# Antibody mutations against PqqD

The target is PqqD, the pyrroloquinoline quinone biosynthesis peptide chaperone from Actinomycetes, or possibly one domain of it.

Target sequence: MDSTDRPRLARHVRMTFCRTRQRHILQRPETVVVLNGSGADILALCDGRHTVAEIVAELGARYGTVPGDEVRRFLTRLVARRCVELTHG

Starting antibody Fv, numbered sequentially along each chain: VH: EVKLEESGGGLVQAGGSMKLSCVASGFTFSNYYMNWVRQSPEKGLEWVAEIRIKPDNYATHYAESVKGRFSISRDDSRSTVYLQMNNLRAEDTGIYYCTRDDGFIGDPFEYWGQGTSVTVSS VL: DIVLTQSPASLAVSPGQRATISCRPSESSESISISEVNWFQQKPGQPPKLLIYAASNLESGVPARFTGSGSGTDFSLNIHPMEEDDIAMYFCQQTDITSYTFGGGTKLEIK

Computed backbone of the complex, before any changes:
Amino acid sequence: MDSTDRPRLARHVRMTFCRTRQRHILQRPETVVVLNGSGADILALCDGRHTVAEIVAELGARYGTVPGDEVRRFLTRLVARRCVELTHG
Amino acid sequence: EVKLEESGGGLVQAGGSMKLSCVASGFTFSNYYMNWVRQSPEKGLEWVAEIRIKPDNYATHYAESVKGRFSISRDDSRSTVYLQMNNLRAEDTGIYYCTRDDGFIGDPFEYWGQGTSVTVSS
Amino acid sequence: DIVLTQSPASLAVSPGQRATISCRPSESSESISISEVNWFQQKPGQPPKLLIYAASNLESGVPARFTGSGSGTDFSLNIHPMEEDDIAMYFCQQTDITSYTFGGGTKLEIK
């Protein structure tokens, strides 16, 4: 995954807050993926228009230090789960 | 490289107290939920407690078997998670691991320490 | 809470053959169903090691002879070809519900 990639949620994936779990989830037709707190913040910036580099920079402005490698690892796992799609920039 | 090192275990009498520590390195500790998992021959692997991060007001969650007796806490400046164990029982005997999940997904405990042994005698 | 029932409790497999370990979640009284499980390997004196996440995704550095499959009520871990290095305990785990339940474990041996 390159810093110039532009991630977005896959077409049939929706992020919502699950009151029972007290966590954000990604809903797919047949499965859910449970998110930790910072994961929801990353995915809120995944609109197909931000690059990975821009997402890392925005999170850094909010939280101070945000390692780009951790963000890329997270997004790479979600691409493998078909929850996130990439457009190469 | 991610490293987790538990300490503070040992022998303790039933009804006693013990505090475990786990020092973390190789990652941005303050961005990760931390957990304790214990293992015994009788019960196998058993999740014990979770502590979340500052944006979640450090929310904590406990297994029903330890609720009210155990308290998880963290010190982000020292990259350390703690487990205060009170009113210990024989069934609390086991190896206690601290674990980090994959950080942003409530998925598996990807990194584990070597564990610290707790023995509760009657 | 959800109970994860692993079967068999113990399995002996000849080198080069296929080992199959099953994990069955109980029906939950909670409003949330199990959609996926994770698989761990544990060798004596070591902590558990993640093999498979989200039912079928191979963790980095894990050999391709490990495969995970299944959905909903029946999940399996498959090892093919079986090697002596694979002698270990194997555990499934759910993370859909905050209780983070583990299965009881399966001991895998060489026949």
């Amino acid at each position: 995954m390159d810093s110039t990639d532009r991630p977005r949620l896959a077409r049939h994936v929706r992020m919502t807050f699950c009151r029972t779990r007290q966590r954000h989830i990604l809903q797919r037709p047949e499965t859910v993926v449970v998110l930790n707190g910072s994961g929801a913040d990353i995915l809120a910036l995944c609109d197909g228009r931000h690059t990975v580099a821009e997402i890392v920079a925005e999170l850094g402005a909010r939280y101070g230090t945000v390692p780009g490698d951790e963000v890329r690892r997270f997004l790479t796992r979600l691409v493998a789960r078909r929850c996130v799609e990439l457009t190469h920039g | 490289e991610v490293k987790l090192e538990e300490s503070g275990g040992g022998l303790v009498q039933a009804g006693g107290s013990m505090k475990l520590s786990c020092v973390a390195s190789g990652f941005t500790f303050s961005n990760y939920y931390m957990n304790w998992v214990r293992q015994s021959p009788e019960k196998g692997l058993e999740w014990v407690a979770e502590i979340r991060i500052k944006p979640d007001n450090y929310a904590t969650h406990y297994a029903e078997s330890v609720k009210g007796r155990f308290s998880i806490s963290r010190d982000d400046s020292r990259s350390t998670v703690y487990l205060q164990m009170n009113n210990l029982r024989a069934e609390d005997t086991g190896i206690y691991y601290c674990t980090r999940d994959d950080g942003f997904i409530g998925d598996p405990f990807e990194y584990w320490g070597q564990g610290t042994s707790v023995t509760v005698s009657s | 809470d959800i109970v994860l029932t692993q079967s068999p409790a113990s399995l002996a497999v000849s080198p080069g053959q296929r080992a199959t370990i099953s994990c069955r979640p109980s029906e939950s009284s909670e409003s949330i169903s199990i959609s996926e499980v994770n698989w761990f390997q544990q060798k004596p004196g070591q902590p558990p090691k993640l093999l498979i996440y989200a039912a079928s995704n191979l963790e980095s550095g894990v050999p391709a002879r490990f495969t995970g499959s299944g959905s909903g009520t029946d999940f399996s871990l498959n090892i093919h070809p079986m090697e002596e290095d694979d002698i270990a305990m194997y555990f499934c785990q759910q993370t859909d519900i905050t209780s983070y339940t583990f299965g009881g474990g399966t001991k895998l041996e060489i026949k």

All structures here are generated by a model, and their binding effects are predicted rather than measured.

## 1. Light-chain Ile32Tyr

Would you keep the light-chain Ile32Tyr variant or drop it? Either would do, as predicted binding hardly shifts. In CDR-L1, tyrosine rests against the target's Thr20 and Arg21 just as isoleucine does, so the larger ring finds no new partner. Only improvements are carried forward, and the starting design remains the parent sequence.

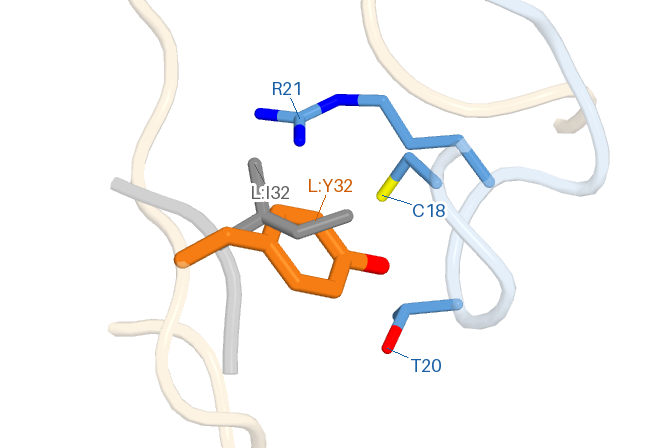
Light-chain Ile32Tyr beside target Cys18, Thr20 and Arg21, with the old side chain gray, the new one orange and the target's residues blue. Dashes in these pictures mark polar contacts in a single prediction; some don't hold up in repeat predictions, and the text doesn't count them.

## 2. Light-chain Ala54His

Does the light-chain Ala54His variant hold onto the target as well as before? No, it is predicted to hold less well. This CDR-L2 alanine lies against the target's Arg81, where an imidazole ring may lack room. The variant has no reliable modelled placement to confirm that, and alanine stays.

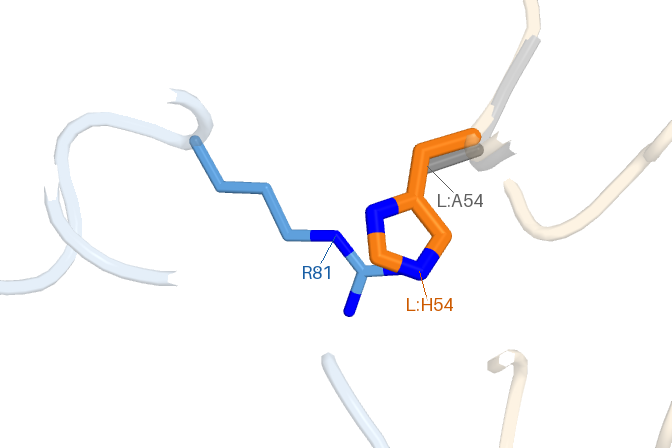
Light-chain Ala54His near target Arg81, with the variant laid onto the parent's pose.

## 3. Heavy-chain Phe104Lys

What consequence does heavy-chain Phe104Lys have for binding? Predicted binding weakens, and the mutation is dropped. This CDR-H3 phenylalanine makes a backbone hydrogen bond with the target's Asn36 and nestles among its Ser38, Gly39, Ile42, Glu70 and Phe74. The variant's pose is uncertain, but burying a charge in this partly hydrophobic pocket is probably costly.

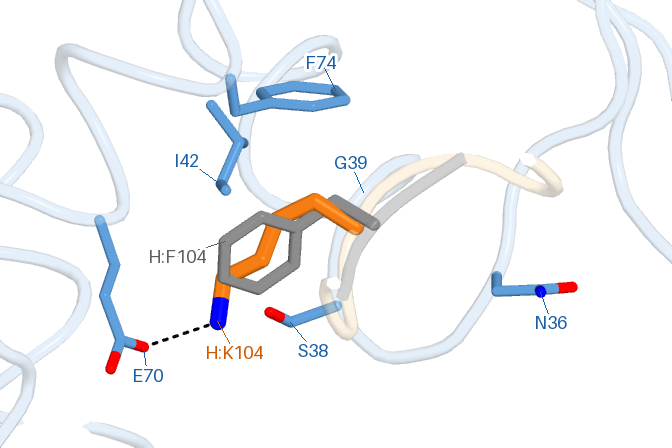
Heavy-chain Phe104Lys among target Asn36, Ser38, Gly39, Ile42, Glu70 and Phe74.

## 4. Heavy-chain Asp107Ser

Is binding preserved in the heavy-chain Asp107Ser variant? Yes, it is essentially preserved in the prediction, so the parent sequence stands. The CDR-H3 aspartate forms a salt bridge with the target's Arg81, whereas serine only grazes its Arg23 and Asn36. The bridge appears dispensable, though a new backbone hydrogen bond from light-chain Thr95 to target Arg23 may compensate.

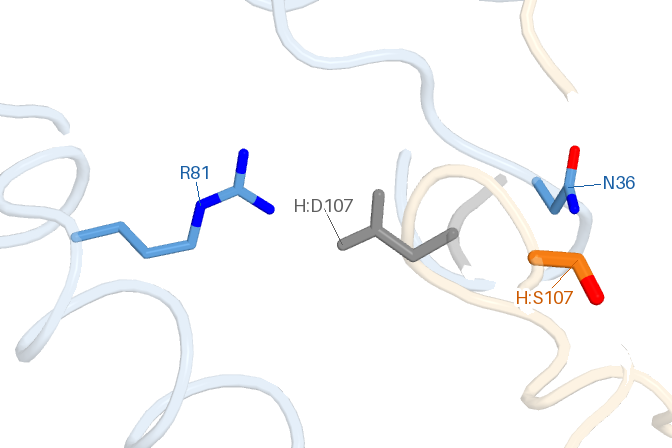
Heavy-chain Asp107Ser with target Asn36 and Arg81.

## 5. Heavy-chain Phe27Lys, Asp102Trp and Glu110Asp with light-chain Ser35Met

Would you keep these four mutations or drop them? Drop them; predicted binding suffers, and no dependable pose emerges. In the parent sequence, heavy-chain Asp102 and Glu110 in CDR-H3 both pair with the target's Arg77, and Glu110 also with its Arg73. Removing one acid and shortening the other could disrupt this network. However, heavy-chain Phe27 brushes target Glu70 and light-chain Ser35 hydrogen-bonds to the backbone of target Val32, so no single mutation can be blamed.

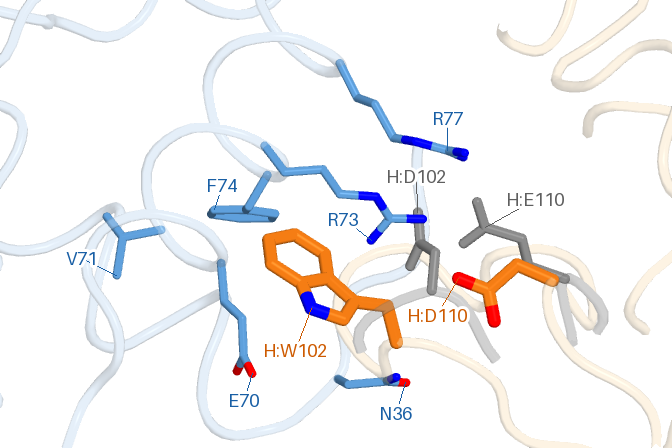
Heavy-chain Asp102Trp and Glu110Asp, laid onto the parent's pose, near target Asn36, Glu70, Val71, Arg73, Phe74 and Arg77.

## 6. Heavy-chain Gly103Met

Does the heavy-chain Gly103Met variant grip the target as well as before? Yes, and it is predicted to grip far better, becoming the parent sequence. This CDR-H3 glycine offers only a backbone hydrogen bond to the target's Asn36. Methionine instead lies against target Pro67 and Glu70, probably covering surface that was unused. Heavy-chain Asp102 takes over the bond to Asn36, and heavy-chain Glu50 gains a salt bridge with target Arg23, which may also help.

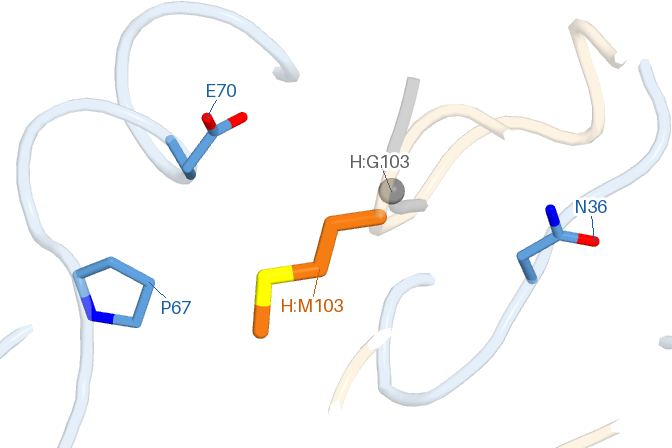
Heavy-chain Gly103Met with target Asn36, Pro67 and Glu70.

## 7. Light-chain Ile97Asn

What does light-chain Ile97Asn do to binding? Binding is predicted to weaken, so isoleucine stays. From CDR-L3, it presses against the target's Thr20 and Arg21, while asparagine merely skims Arg21. The carbon-rich parts of these target side chains seem to suit a nonpolar neighbour better than an amide.

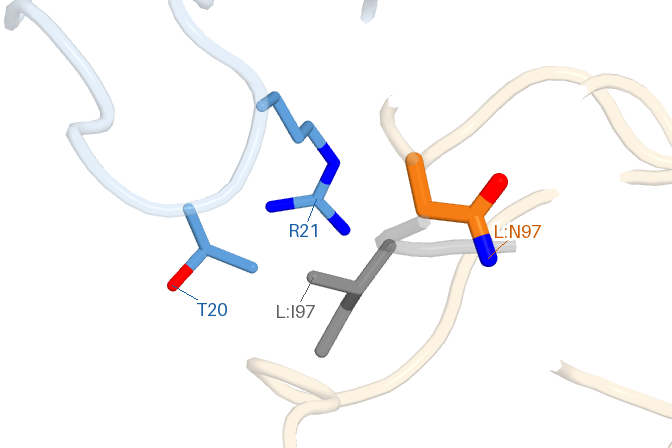
Light-chain Ile97Asn beside target Thr20 and Arg21.

## 8. Heavy-chain Ile105Met

Is binding preserved with heavy-chain Ile105Met? Yes, predicted binding is about the same, and the parent sequence is unchanged. This CDR-H3 isoleucine contacts the target's Phe74 and Leu78. Methionine keeps Phe74 and the backbone hydrogen bond to target Asn36, but trades Leu78 for target Val33 and Arg77, apparently an even exchange.

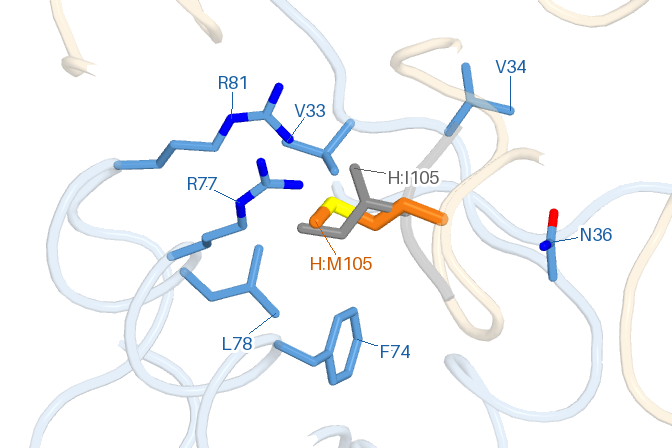
Heavy-chain Ile105Met among target Val33, Val34, Asn36, Phe74, Arg77, Leu78 and Arg81.

## 9. Heavy-chain Ile105Leu

Would you keep the heavy-chain Ile105Leu variant or drop it? Keep it; predicted binding improves, making this the parent sequence. Leucine retains isoleucine's contacts with the target's Asn36, Phe74 and Leu78 and also reaches its Arg77. The two side chains are equal in size, so branching one carbon farther from the backbone probably gives a better fit.

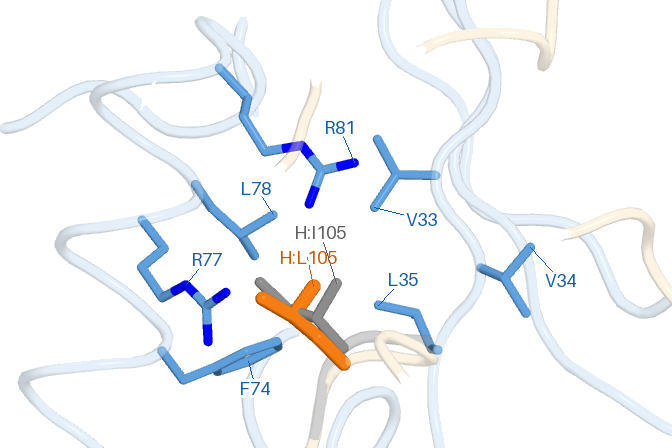
Heavy-chain Ile105Leu among target Val33, Val34, Leu35, Phe74, Arg77, Leu78 and Arg81.

## 10. Heavy-chain Tyr33Gly and Phe104Ala with light-chain Ile34Val and Tyr53Arg

Does this variant still hold the target as well as before? Yes, about as well in the prediction, and the parent sequence stands. Heavy-chain Gly33 in CDR-H1 gives up tyrosine's contacts with target Asn36 and Gly37. Heavy-chain Ala104 keeps its backbone bond to Asn36 but packs only against target Phe74. Light-chain Val34 remains peripheral, and light-chain Arg53 in the framework puts a like charge beside target Arg77.

New contacts from heavy-chain Asn31, Ile53 and Pro55 may offset these costs, but the contacts do not fully explain the tie.

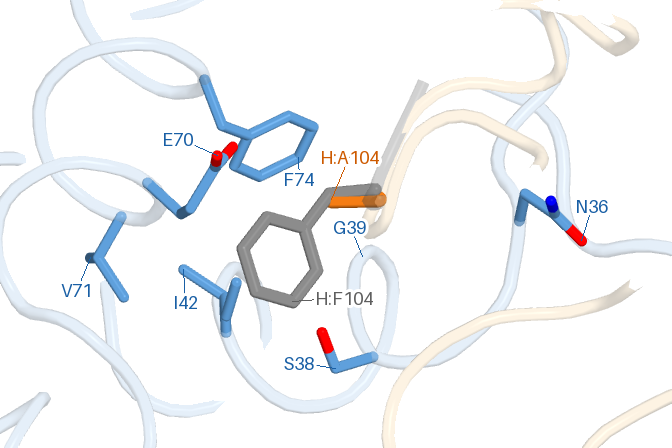
Heavy-chain Phe104Ala among target Asn36, Ser38, Gly39, Ile42, Glu70, Val71 and Phe74.

## 11. Heavy-chain Gly106Leu

How does heavy-chain Gly106Leu affect binding? Predicted binding becomes much weaker, so glycine stays. Leucine keeps this CDR-H3 position's backbone hydrogen bond with the target's Val34 and adds packing against Val34 and target Arg23. Yet heavy-chain Arg52 loses its hold on target Gln22 and Arg23, and heavy-chain Tyr33 loses its bond to target Gly37. The added bulk probably displaces these neighbours.

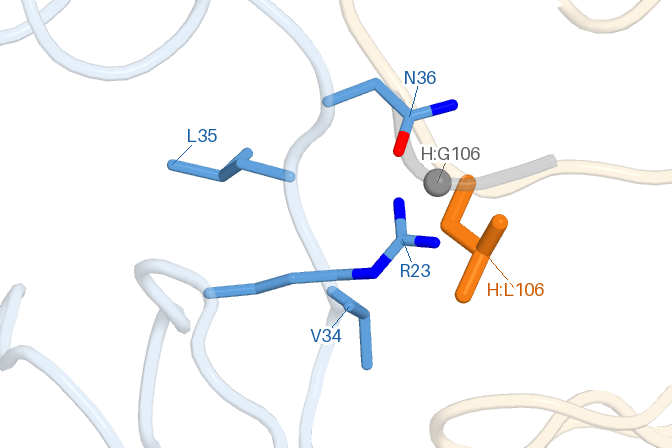
Heavy-chain Gly106Leu with target Arg23, Val34, Leu35 and Asn36.

## 12. Heavy-chain Asp102Glu

Is binding preserved in the heavy-chain Asp102Glu variant? No, it is sharply reduced in the prediction, and the variant is dropped. Both acids form salt bridges with the target's Arg73 and Arg77 while sitting near its like-charged Glu70. The longer glutamate adds packing against Arg77 but loses the backbone hydrogen bond to target Asn36. That loss may matter in this setting, though it hardly explains so large a fall.

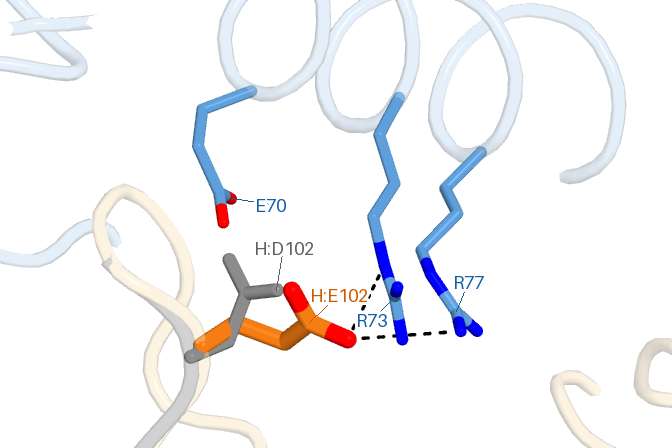
Heavy-chain Asp102Glu with target Glu70, Arg73 and Arg77.

## 13. Heavy-chain Pro55Lys, Asp102Glu, Phe104Tyr and Asp107Glu

Would you keep this set of mutations or drop it? Keep it; predicted binding improves, and all four enter the parent sequence. In CDR-H2, heavy-chain Lys55 reaches the target's Gly37 and Ser38, where proline has no lasting contact. Heavy-chain Tyr104 fills the same pocket as phenylalanine, and heavy-chain Glu107 keeps the salt bridge to target Arg81 while losing one to Arg77. Light-chain Ile34 gains a backbone hydrogen bond with target Val32, and light-chain Glu36 a salt bridge with target Arg28.

Heavy-chain Glu102, harmful alone, here retains its backbone bond to target Asn36. Its effect seems to depend on its surroundings, and the credit belongs to the set.

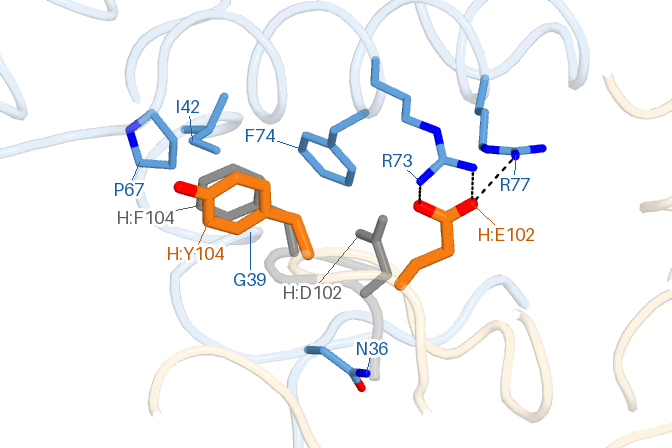
Heavy-chain Phe104Tyr and Asp102Glu with target Asn36, Gly39, Ile42, Pro67, Arg73, Phe74 and Arg77.

## 14. Heavy-chain Met103Gln

Does the heavy-chain Met103Gln variant hold on as well as before? No, its predicted hold is far weaker, so methionine stays. Glutamine is similar in length but makes only glancing contact with the target's Pro67 and Glu70, against which methionine packs. Together with the glycine comparison, this suggests that the site rewards nonpolar bulk.

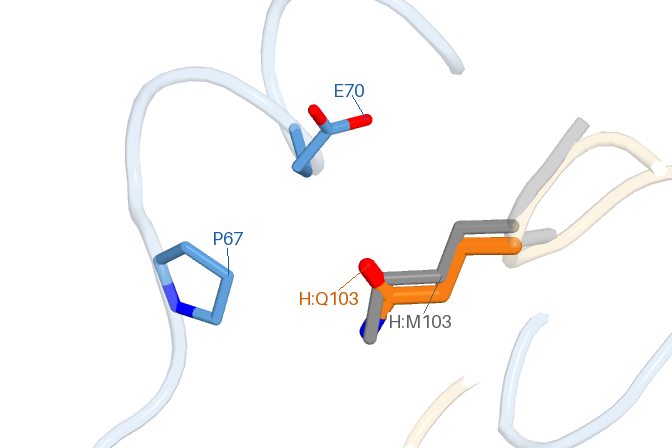
Heavy-chain Met103Gln beside target Pro67 and Glu70.

## 15. Heavy-chain Leu105Phe

What consequence does heavy-chain Leu105Phe have for binding? Predicted binding falls steeply, and leucine stays. Leucine now contacts the target's Phe74 and Arg77, and the ring adds its Val33, Leu78 and Arg81. However, light-chain Ile34 and Glu36 lose their bonds to target Val32 and Arg28. Despite touching more residues, the ring may be too bulky to let both chains seat well.

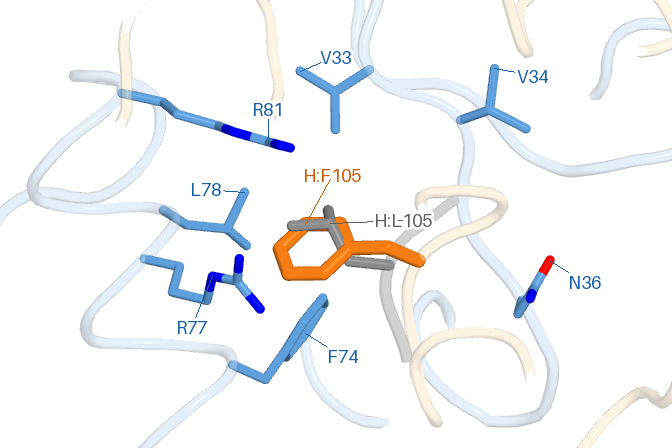
Heavy-chain Leu105Phe among target Val33, Val34, Asn36, Phe74, Arg77, Leu78 and Arg81.

## 16. Light-chain Ile97Lys

Is binding preserved with light-chain Ile97Lys? No, it is predicted to decline, so isoleucine remains. Isoleucine rests on the target's Thr20, whereas lysine finds no lasting partner. As with asparagine, lost nonpolar packing is a likely cause, and a positive charge may also be unwelcome near target Arg21.

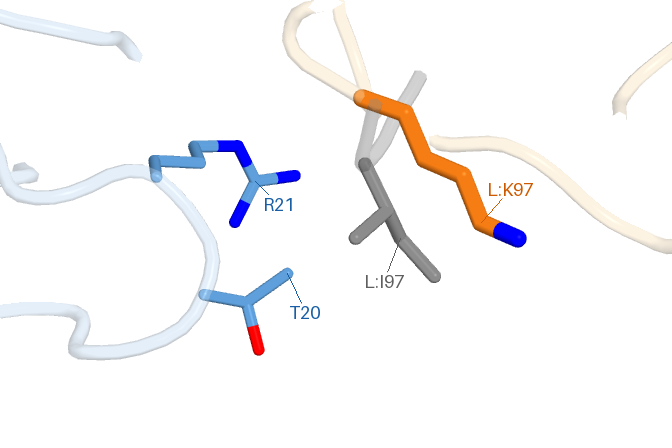
Light-chain Ile97Lys beside target Thr20 and Arg21.

## 17. Light-chain Asp96Trp

Would you keep the light-chain Asp96Trp variant or drop it? Drop it; predicted binding suffers. This CDR-L3 aspartate only brushes the target's Arg21, while tryptophan makes a backbone hydrogen bond to it and packs against target Thr31 and Val32. Meanwhile, light-chain Ile34 loses its backbone bond with Val32, suggesting that the large ring intrudes on an existing contact.

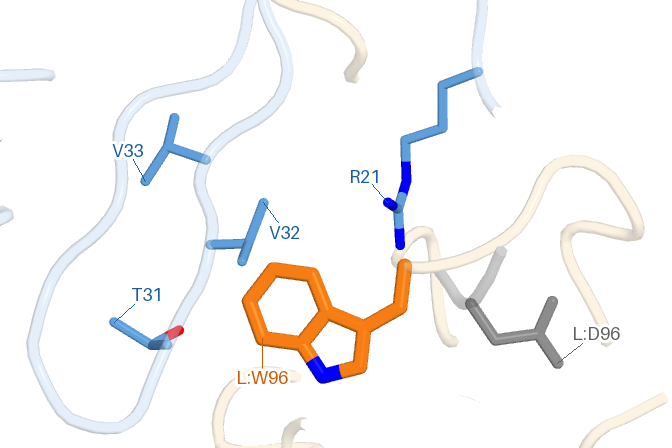
Light-chain Asp96Trp with target Arg21, Thr31, Val32 and Val33.

## 18. Heavy-chain Leu105Pro and Gly106Thr with light-chain Ser33Arg and Ile34Val

Does this variant still hold the target as well as before? No, it is predicted to hold far less well and is dropped. In the parent sequence, all four positions make backbone hydrogen bonds: heavy-chain Leu105 and Gly106 to target Asn36 and Val34, and light-chain Ser33 and Ile34 to target Arg21 and Val32. Proline lacks an amide hydrogen, threonine adds bulk, and arginine brings a like charge toward Arg21. Any could contribute, and the variant's pose is too uncertain to say more.

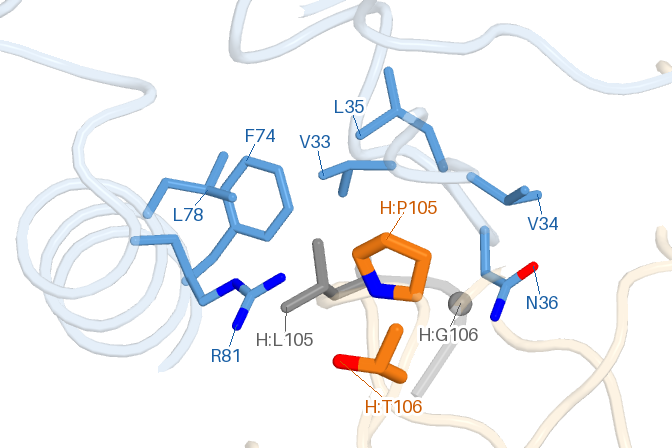
Heavy-chain Leu105Pro and Gly106Thr, laid onto the parent's pose, near target Val33, Val34, Leu35, Asn36, Phe74, Leu78 and Arg81.

## The best design overall

Variant 13 is the best, with a confidently modelled interface and far better predicted binding than the starting design. It carries heavy-chain Pro55Lys, Asp102Glu, Gly103Met, Phe104Tyr, Ile105Leu and Asp107Glu, with the light chain unchanged.

Its sequence is: VH: EVKLEESGGGLVQAGGSMKLSCVASGFTFSNYYMNWVRQSPEKGLEWVAEIRIKKDNYATHYAESVKGRFSISRDDSRSTVYLQMNNLRAEDTGIYYCTRDEMYLGEPFEYWGQGTSVTVSS VL: DIVLTQSPASLAVSPGQRATISCRPSESSESISISEVNWFQQKPGQPPKLLIYAASNLESGVPARFTGSGSGTDFSLNIHPMEEDDIAMYFCQQTDITSYTFGGGTKLEIK

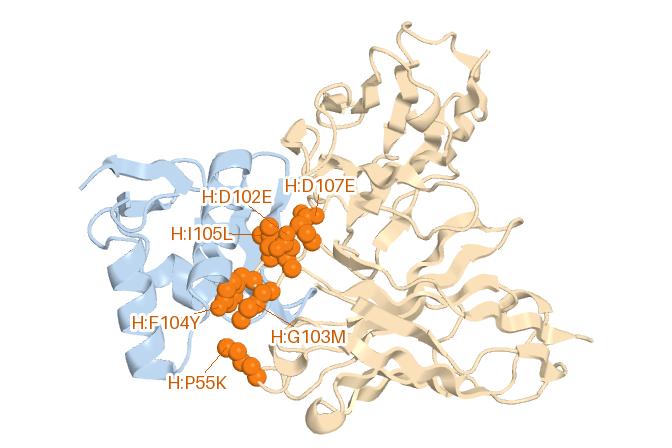
The whole complex, with the target pale blue, the antibody pale orange and the side chains that differ from the start as orange spheres.

## What PqqD wants from a binder

The predictions favor an interface built around CDR-H3, whose backbone bonds to the target's Val34 and Asn36. Heavy-chain position 103 does best with nonpolar methionine against target Pro67 and Glu70, and 105 with leucine against target Phe74 and Arg77. Heavy-chain 106 is best left as glycine. An aromatic ring fits the pocket at heavy-chain 104, although alanine is tolerated alongside other mutations.

Around this core, acids meet the target's arginines: heavy-chain Glu102 and Glu110 and light-chain Glu59 at Arg73 or Arg77, heavy-chain Glu50 at Arg23, and light-chain Glu36 at Arg28. The bridge from heavy-chain 107 to target Arg81 appears optional. In the light chain, the predictions favor a small residue at 54 and a nonpolar one at 97.

They disfavor glutamine at heavy-chain 103, lysine at 104, and lengthening the acid at 102 on its own. They also disfavor extra bulk at heavy-chain 105 and 106 and light-chain 96, where new contacts come with losses elsewhere.